Antibody variants against an XRE family transcriptional regulator

A binding site that mixes positive and negative charges poses a problem of placement, because a side chain that attracts one residue may repel its neighbour. This site, on an XRE family transcriptional regulator from Coriobacteriia, sets lysines and arginines beside glutamates, small polar groups and aromatic rings, spread over helices and loops. The binder is an antibody Fv. Every structure and every effect on binding described here comes from computation, with none measured.

Target sequence: MMNLRLRERREALGLNQKELAQKVGKSFRTIQSWEREESYPNAELVAALCEVFNTDPNDLLGWYEEHPEDRPAAPAGAEGELITCYRQSTEKRRSKILETARDQAELSQAQAETAGEERLEADQVRSA

Starting Fv: VH: QVQLVQSGAEVKKPGASVKVSCKASGYTFTKGSINWVRQAPGQGLEWMGDIVPNTGKTQYDKKFQGRVTMTRDTSISTAYMELSRLRSDDTAVYYCARDYNDKESDIIDFVWGQGTTVTVSS VL: DIQMTQSPSFLSASVGDRVTITCRASQGIEKRLAWYQQKPEKAPKRLIYAASNLESGVPSRFSGSGSGTEFTLTISSLQPEDFATYYCQQLYILPLTFGQGTKLEIK

Residues are numbered sequentially along each chain, without an antibody numbering scheme. In the starting model, heavy-chain D50 and D99 form salt bridges with target R36 and R29, respectively, while light-chain Y92 and I93 rest against target F28. Each mutant is made from, and compared with, the working design, meaning the best design so far.

The first mutant, heavy-chain V52->L + K103->F, ranks worse than the starting design and is set aside. Beforehand, V52 lies against target R36 and E38, while K103 contacts target P41 and N42 and hydrogen-bonds through its backbone to target K26. The mutant cannot be placed reliably on the target, so contacts offer no explanation, and neither enlargement can be blamed alone.

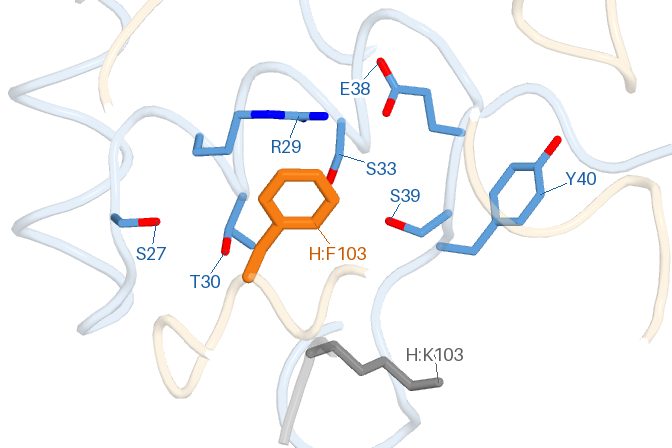
Heavy-chain K103->F is overlaid on the earlier design's pose, with the old side chain in gray, the new one in orange, and target S27, R29, T30, S33, E38, S39 and Y40 in blue. These views use one predicted model apiece and draw its polar contacts as dashes; some don't hold up in repeat predictions, and the text doesn't count them.

Heavy-chain T55->N is expected to help and enters the working design. Threonine simply rests against target E37, whereas asparagine hydrogen-bonds to E37 and to the backbone of target R36. An amide reaches farther than threonine's hydroxyl and can both donate and accept hydrogen bonds. That fit apparently outweighs the loss of a hydrogen bond between heavy-chain Q59 and target R36.

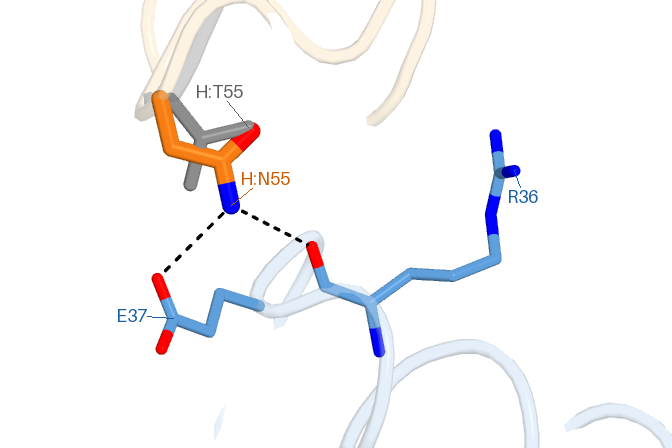
Heavy-chain T55->N is shown with target R36 and E37.

With heavy-chain K103->V, predicted affinity rises, and the valine is kept. Both residues make the same backbone hydrogen bond to target K26, so the contacts do not explain the gain. Removing a positive charge near that target lysine is one possible reason.

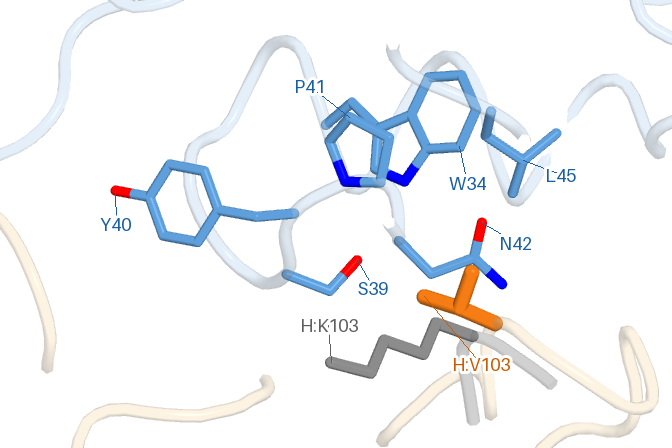
Heavy-chain K103->V appears with target W34, S39, Y40, P41, N42 and L45.

Light-chain R32->K scores above the working design and is carried forward. Arginine lies against target S27, while lysine only grazes target S27 and R29, and light-chain L94 loses its contact with R29. Reduced contact is no obvious benefit, although the bulky, positive head of arginine may be an especially awkward neighbour for target R29.

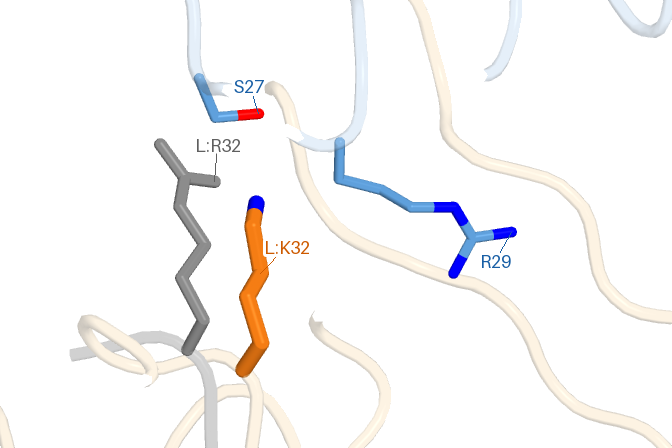
Light-chain R32->K is drawn beside target S27 and R29.

For heavy-chain Q59->D + light-chain K32->F, predicted binding is stronger, and both changes are retained. Heavy-chain D59 turns a marginal contact with target R36 into a salt bridge. Light-chain F32 settles against target S27 and R29, which lysine hardly reaches, and light-chain Y92 gains a backbone hydrogen bond to target Q32. An acid and an uncharged aromatic ring are both plausible partners for arginine, and this mutant alone cannot divide the credit.

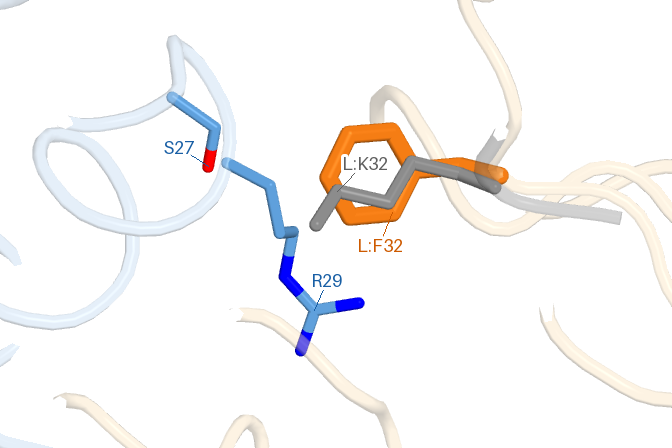
Light-chain K32->F is shown with target S27 and R29.

Heavy-chain D99->Y is expected to hurt, so aspartate stays. Tyrosine lies against target R29 and hydrogen-bonds to it, but the salt bridge is gone. Target R29 also loses its contact with heavy-chain I108 and its hydrogen bond to the backbone of light-chain L91. A large neutral ring seems both to replace the charge poorly and to disturb the arginine's other partners.

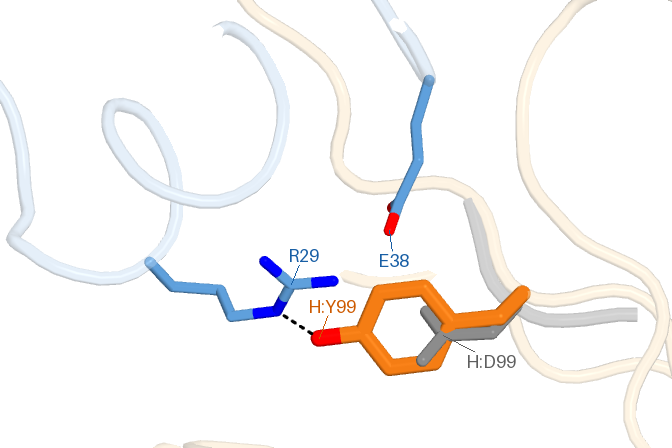
Heavy-chain D99->Y appears beside target R29 and E38.

Heavy-chain E104->R leaves predicted affinity about the same and is not adopted. Either residue hydrogen-bonds to target K26 through its backbone. Since that bond needs no particular side chain, it may explain why even a charge reversal is tolerated.

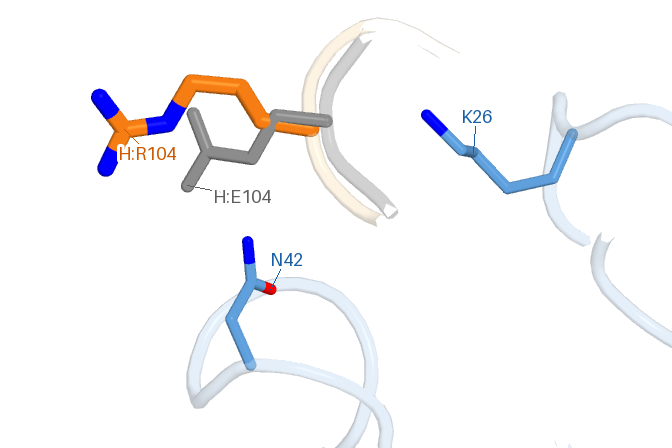
Heavy-chain E104->R is drawn with target K26 and N42.

The heavy-chain N54->A mutant ranks roughly level with the working design, which keeps asparagine. N54 hydrogen-bonds to target Y40 and the backbone of target E37, whereas alanine merely brushes target M1 and E37. These bonds may bring little net benefit, because polar groups must give up bonds to water to form them.

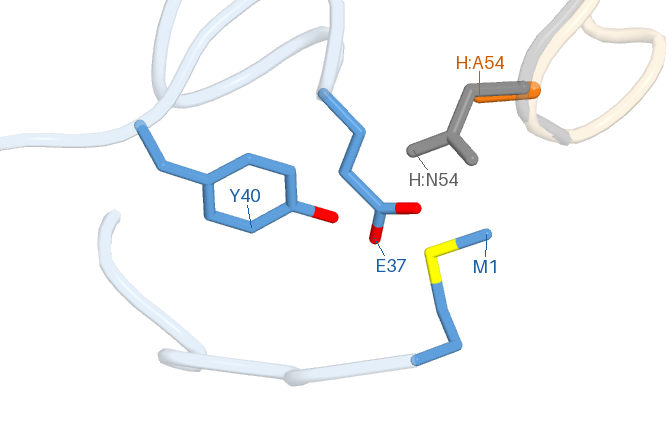
Heavy-chain N54->A is shown with target M1, E37 and Y40.

After heavy-chain V103->Q, predicted binding is essentially unchanged, and valine remains. Glutamine preserves the backbone hydrogen bond to target K26, adds contact with target W34 and hydrogen-bonds to the backbone of target Y40. However, target K26 loses its hydrogen bond to the backbone of heavy-chain E104 and its salt bridge with heavy-chain D106. The gains and losses plausibly cancel.

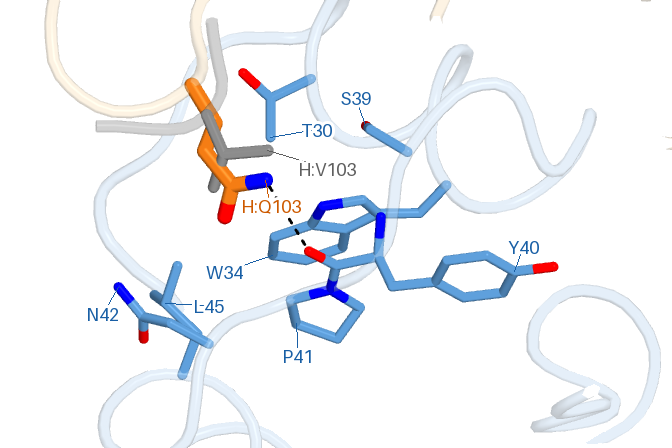
Heavy-chain V103->Q appears with target T30, W34, S39, Y40, P41, N42 and L45.

With heavy-chain D99->W, predicted affinity falls sharply, and the change is dropped. Tryptophan spreads across target R29, S33 and E38 in place of the salt bridge to R29. Heavy-chain S33 gains a hydrogen bond and close contact with target E38, but heavy-chain N54 loses its bond to the backbone of target E37. Heavy-chain N101 also loses contact with target R29, and heavy-chain D106 its salt bridge to target K26. As with tyrosine, lost charge and added bulk probably act together.

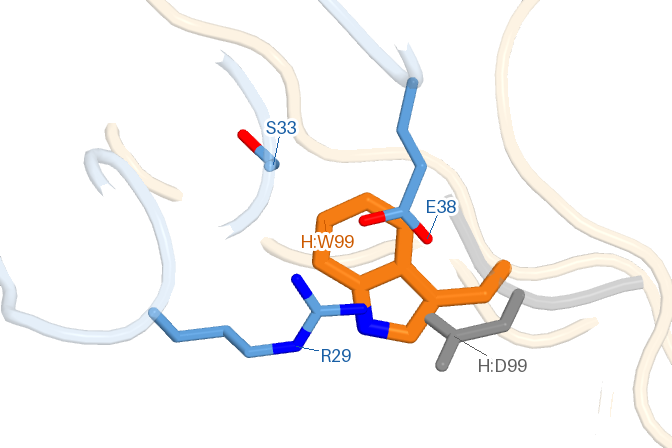
Heavy-chain D99->W is drawn beside target R29, S33 and E38.

Heavy-chain N54->A + D59->Q scores about even with the working design and is not kept. Alanine again gives up the hydrogen bonds to target E37 and Y40, and glutamine exchanges the salt bridge to target R36 for a faint contact. Since N54->A alone is also neutral, the D59 bridge appears dispensable. By inference, light-chain F32 is the likelier source of the earlier paired gain.

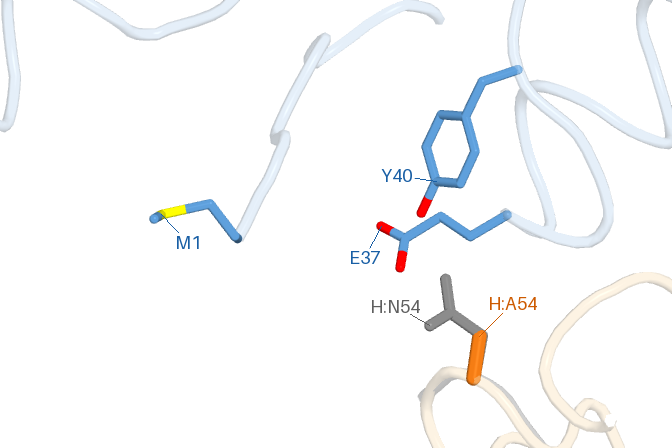
Heavy-chain N54->A appears with target M1, E37 and Y40.

Heavy-chain S33->N ranks far worse, so serine stays. Serine only skims target R36 and E38, while asparagine presses against E38. The negative charges of heavy-chain D99 and target E38 now sit close together. Heavy-chain N54 loses its bond to the backbone of target E37, and heavy-chain N101 its contact with target R29. The position seems too tight for even a modest enlargement.

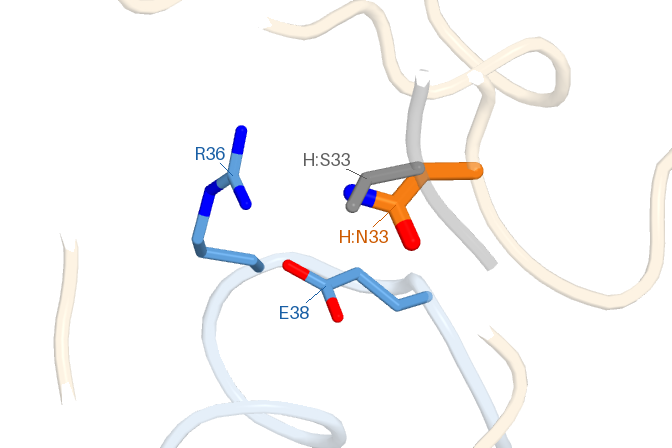
Heavy-chain S33->N is shown beside target R36 and E38.

Heavy-chain D59->Q + N101->L is expected to make little difference, and the working design stands. The salt bridge from position 59 to target R36 again disappears. Leucine lies against target R29 and T30, keeping asparagine's contact with the former but losing its hydrogen bond to the latter. Elsewhere, heavy-chain S33 gains contact with target E38, heavy-chain D99 comes near that like charge, and heavy-chain D106 fits less closely against target S27. Nonpolar contact may compensate for the lost hydrogen bond, though N101->L is not tested alone.

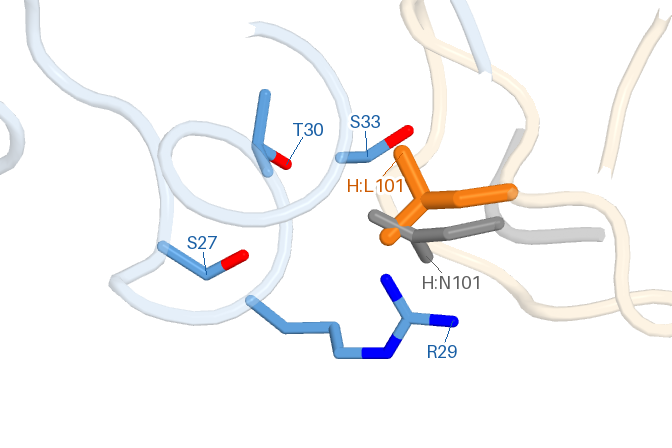
Heavy-chain N101->L is drawn with target S27, R29, T30 and S33.

For heavy-chain S33->N + light-chain F32->L, predicted binding is much weaker, and neither change is retained. Asparagine again presses on target E38 where serine makes only light contact. Leucine scarcely reaches target R29, whereas phenylalanine covers both it and target S27. Heavy-chain G32 loses its backbone hydrogen bond with target E38, heavy-chain V52 its contact with target R36, and heavy-chain N54 its bond to target E37. Because S33->N is very damaging alone, the cost of leucine remains uncertain.

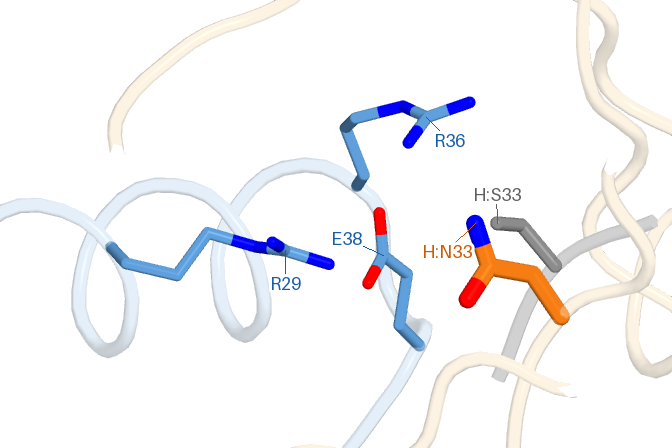
Heavy-chain S33->N appears with target R29, R36 and E38.

The best design overall carries heavy-chain T55->N + Q59->D + K103->V and light-chain R32->F. It ranks far better than the start, and its interface is predicted with confidence.

Final Fv: VH: QVQLVQSGAEVKKPGASVKVSCKASGYTFTKGSINWVRQAPGQGLEWMGDIVPNNGKTDYDKKFQGRVTMTRDTSISTAYMELSRLRSDDTAVYYCARDYNDVESDIIDFVWGQGTTVTVSS VL: DIQMTQSPSFLSASVGDRVTITCRASQGIEKFLAWYQQKPEKAPKRLIYAASNLESGVPSRFSGSGSGTEFTLTISSLQPEDFATYYCQQLYILPLTFGQGTKLEIK

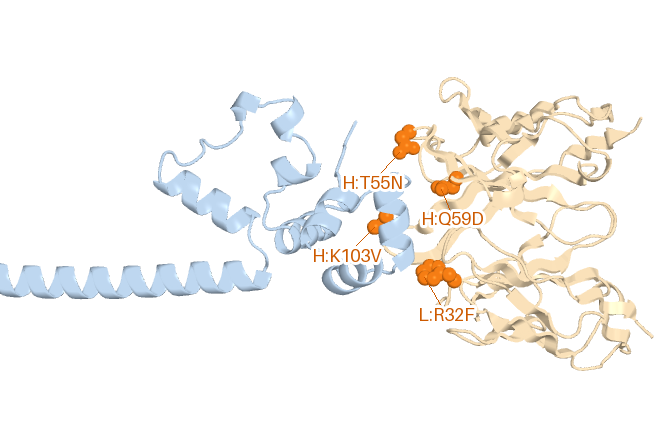
The whole final complex is shown with the target in pale blue, the binder in pale orange, and side chains that differ from the start as orange spheres.

The predictions favor a binder that surrounds the target's arginines without crowding them. At target R29, they prefer a compact acid at heavy-chain 99 and probably an aromatic ring at light-chain 32. Around target R36 and E37, they favor the amide of heavy-chain N55, alongside the salt bridge from heavy-chain D50. Near target E38, heavy-chain 33 does best as a small serine, and at heavy-chain 103, uncharged valine or glutamine is preferred to lysine. Heavy-chain D50, G32 and D106, and light-chain Y92 and I93 against target F28, also support the modelled interface, although none is varied.

Heavy-chain 54, 59, 104 and perhaps 101 tolerate the replacements tried, even where a hydrogen bond or salt bridge is lost. The clearest things to avoid are a large aromatic in place of heavy-chain D99 and added bulk at heavy-chain S33, both of which are predicted to weaken binding and disrupt contacts beyond the changed residue.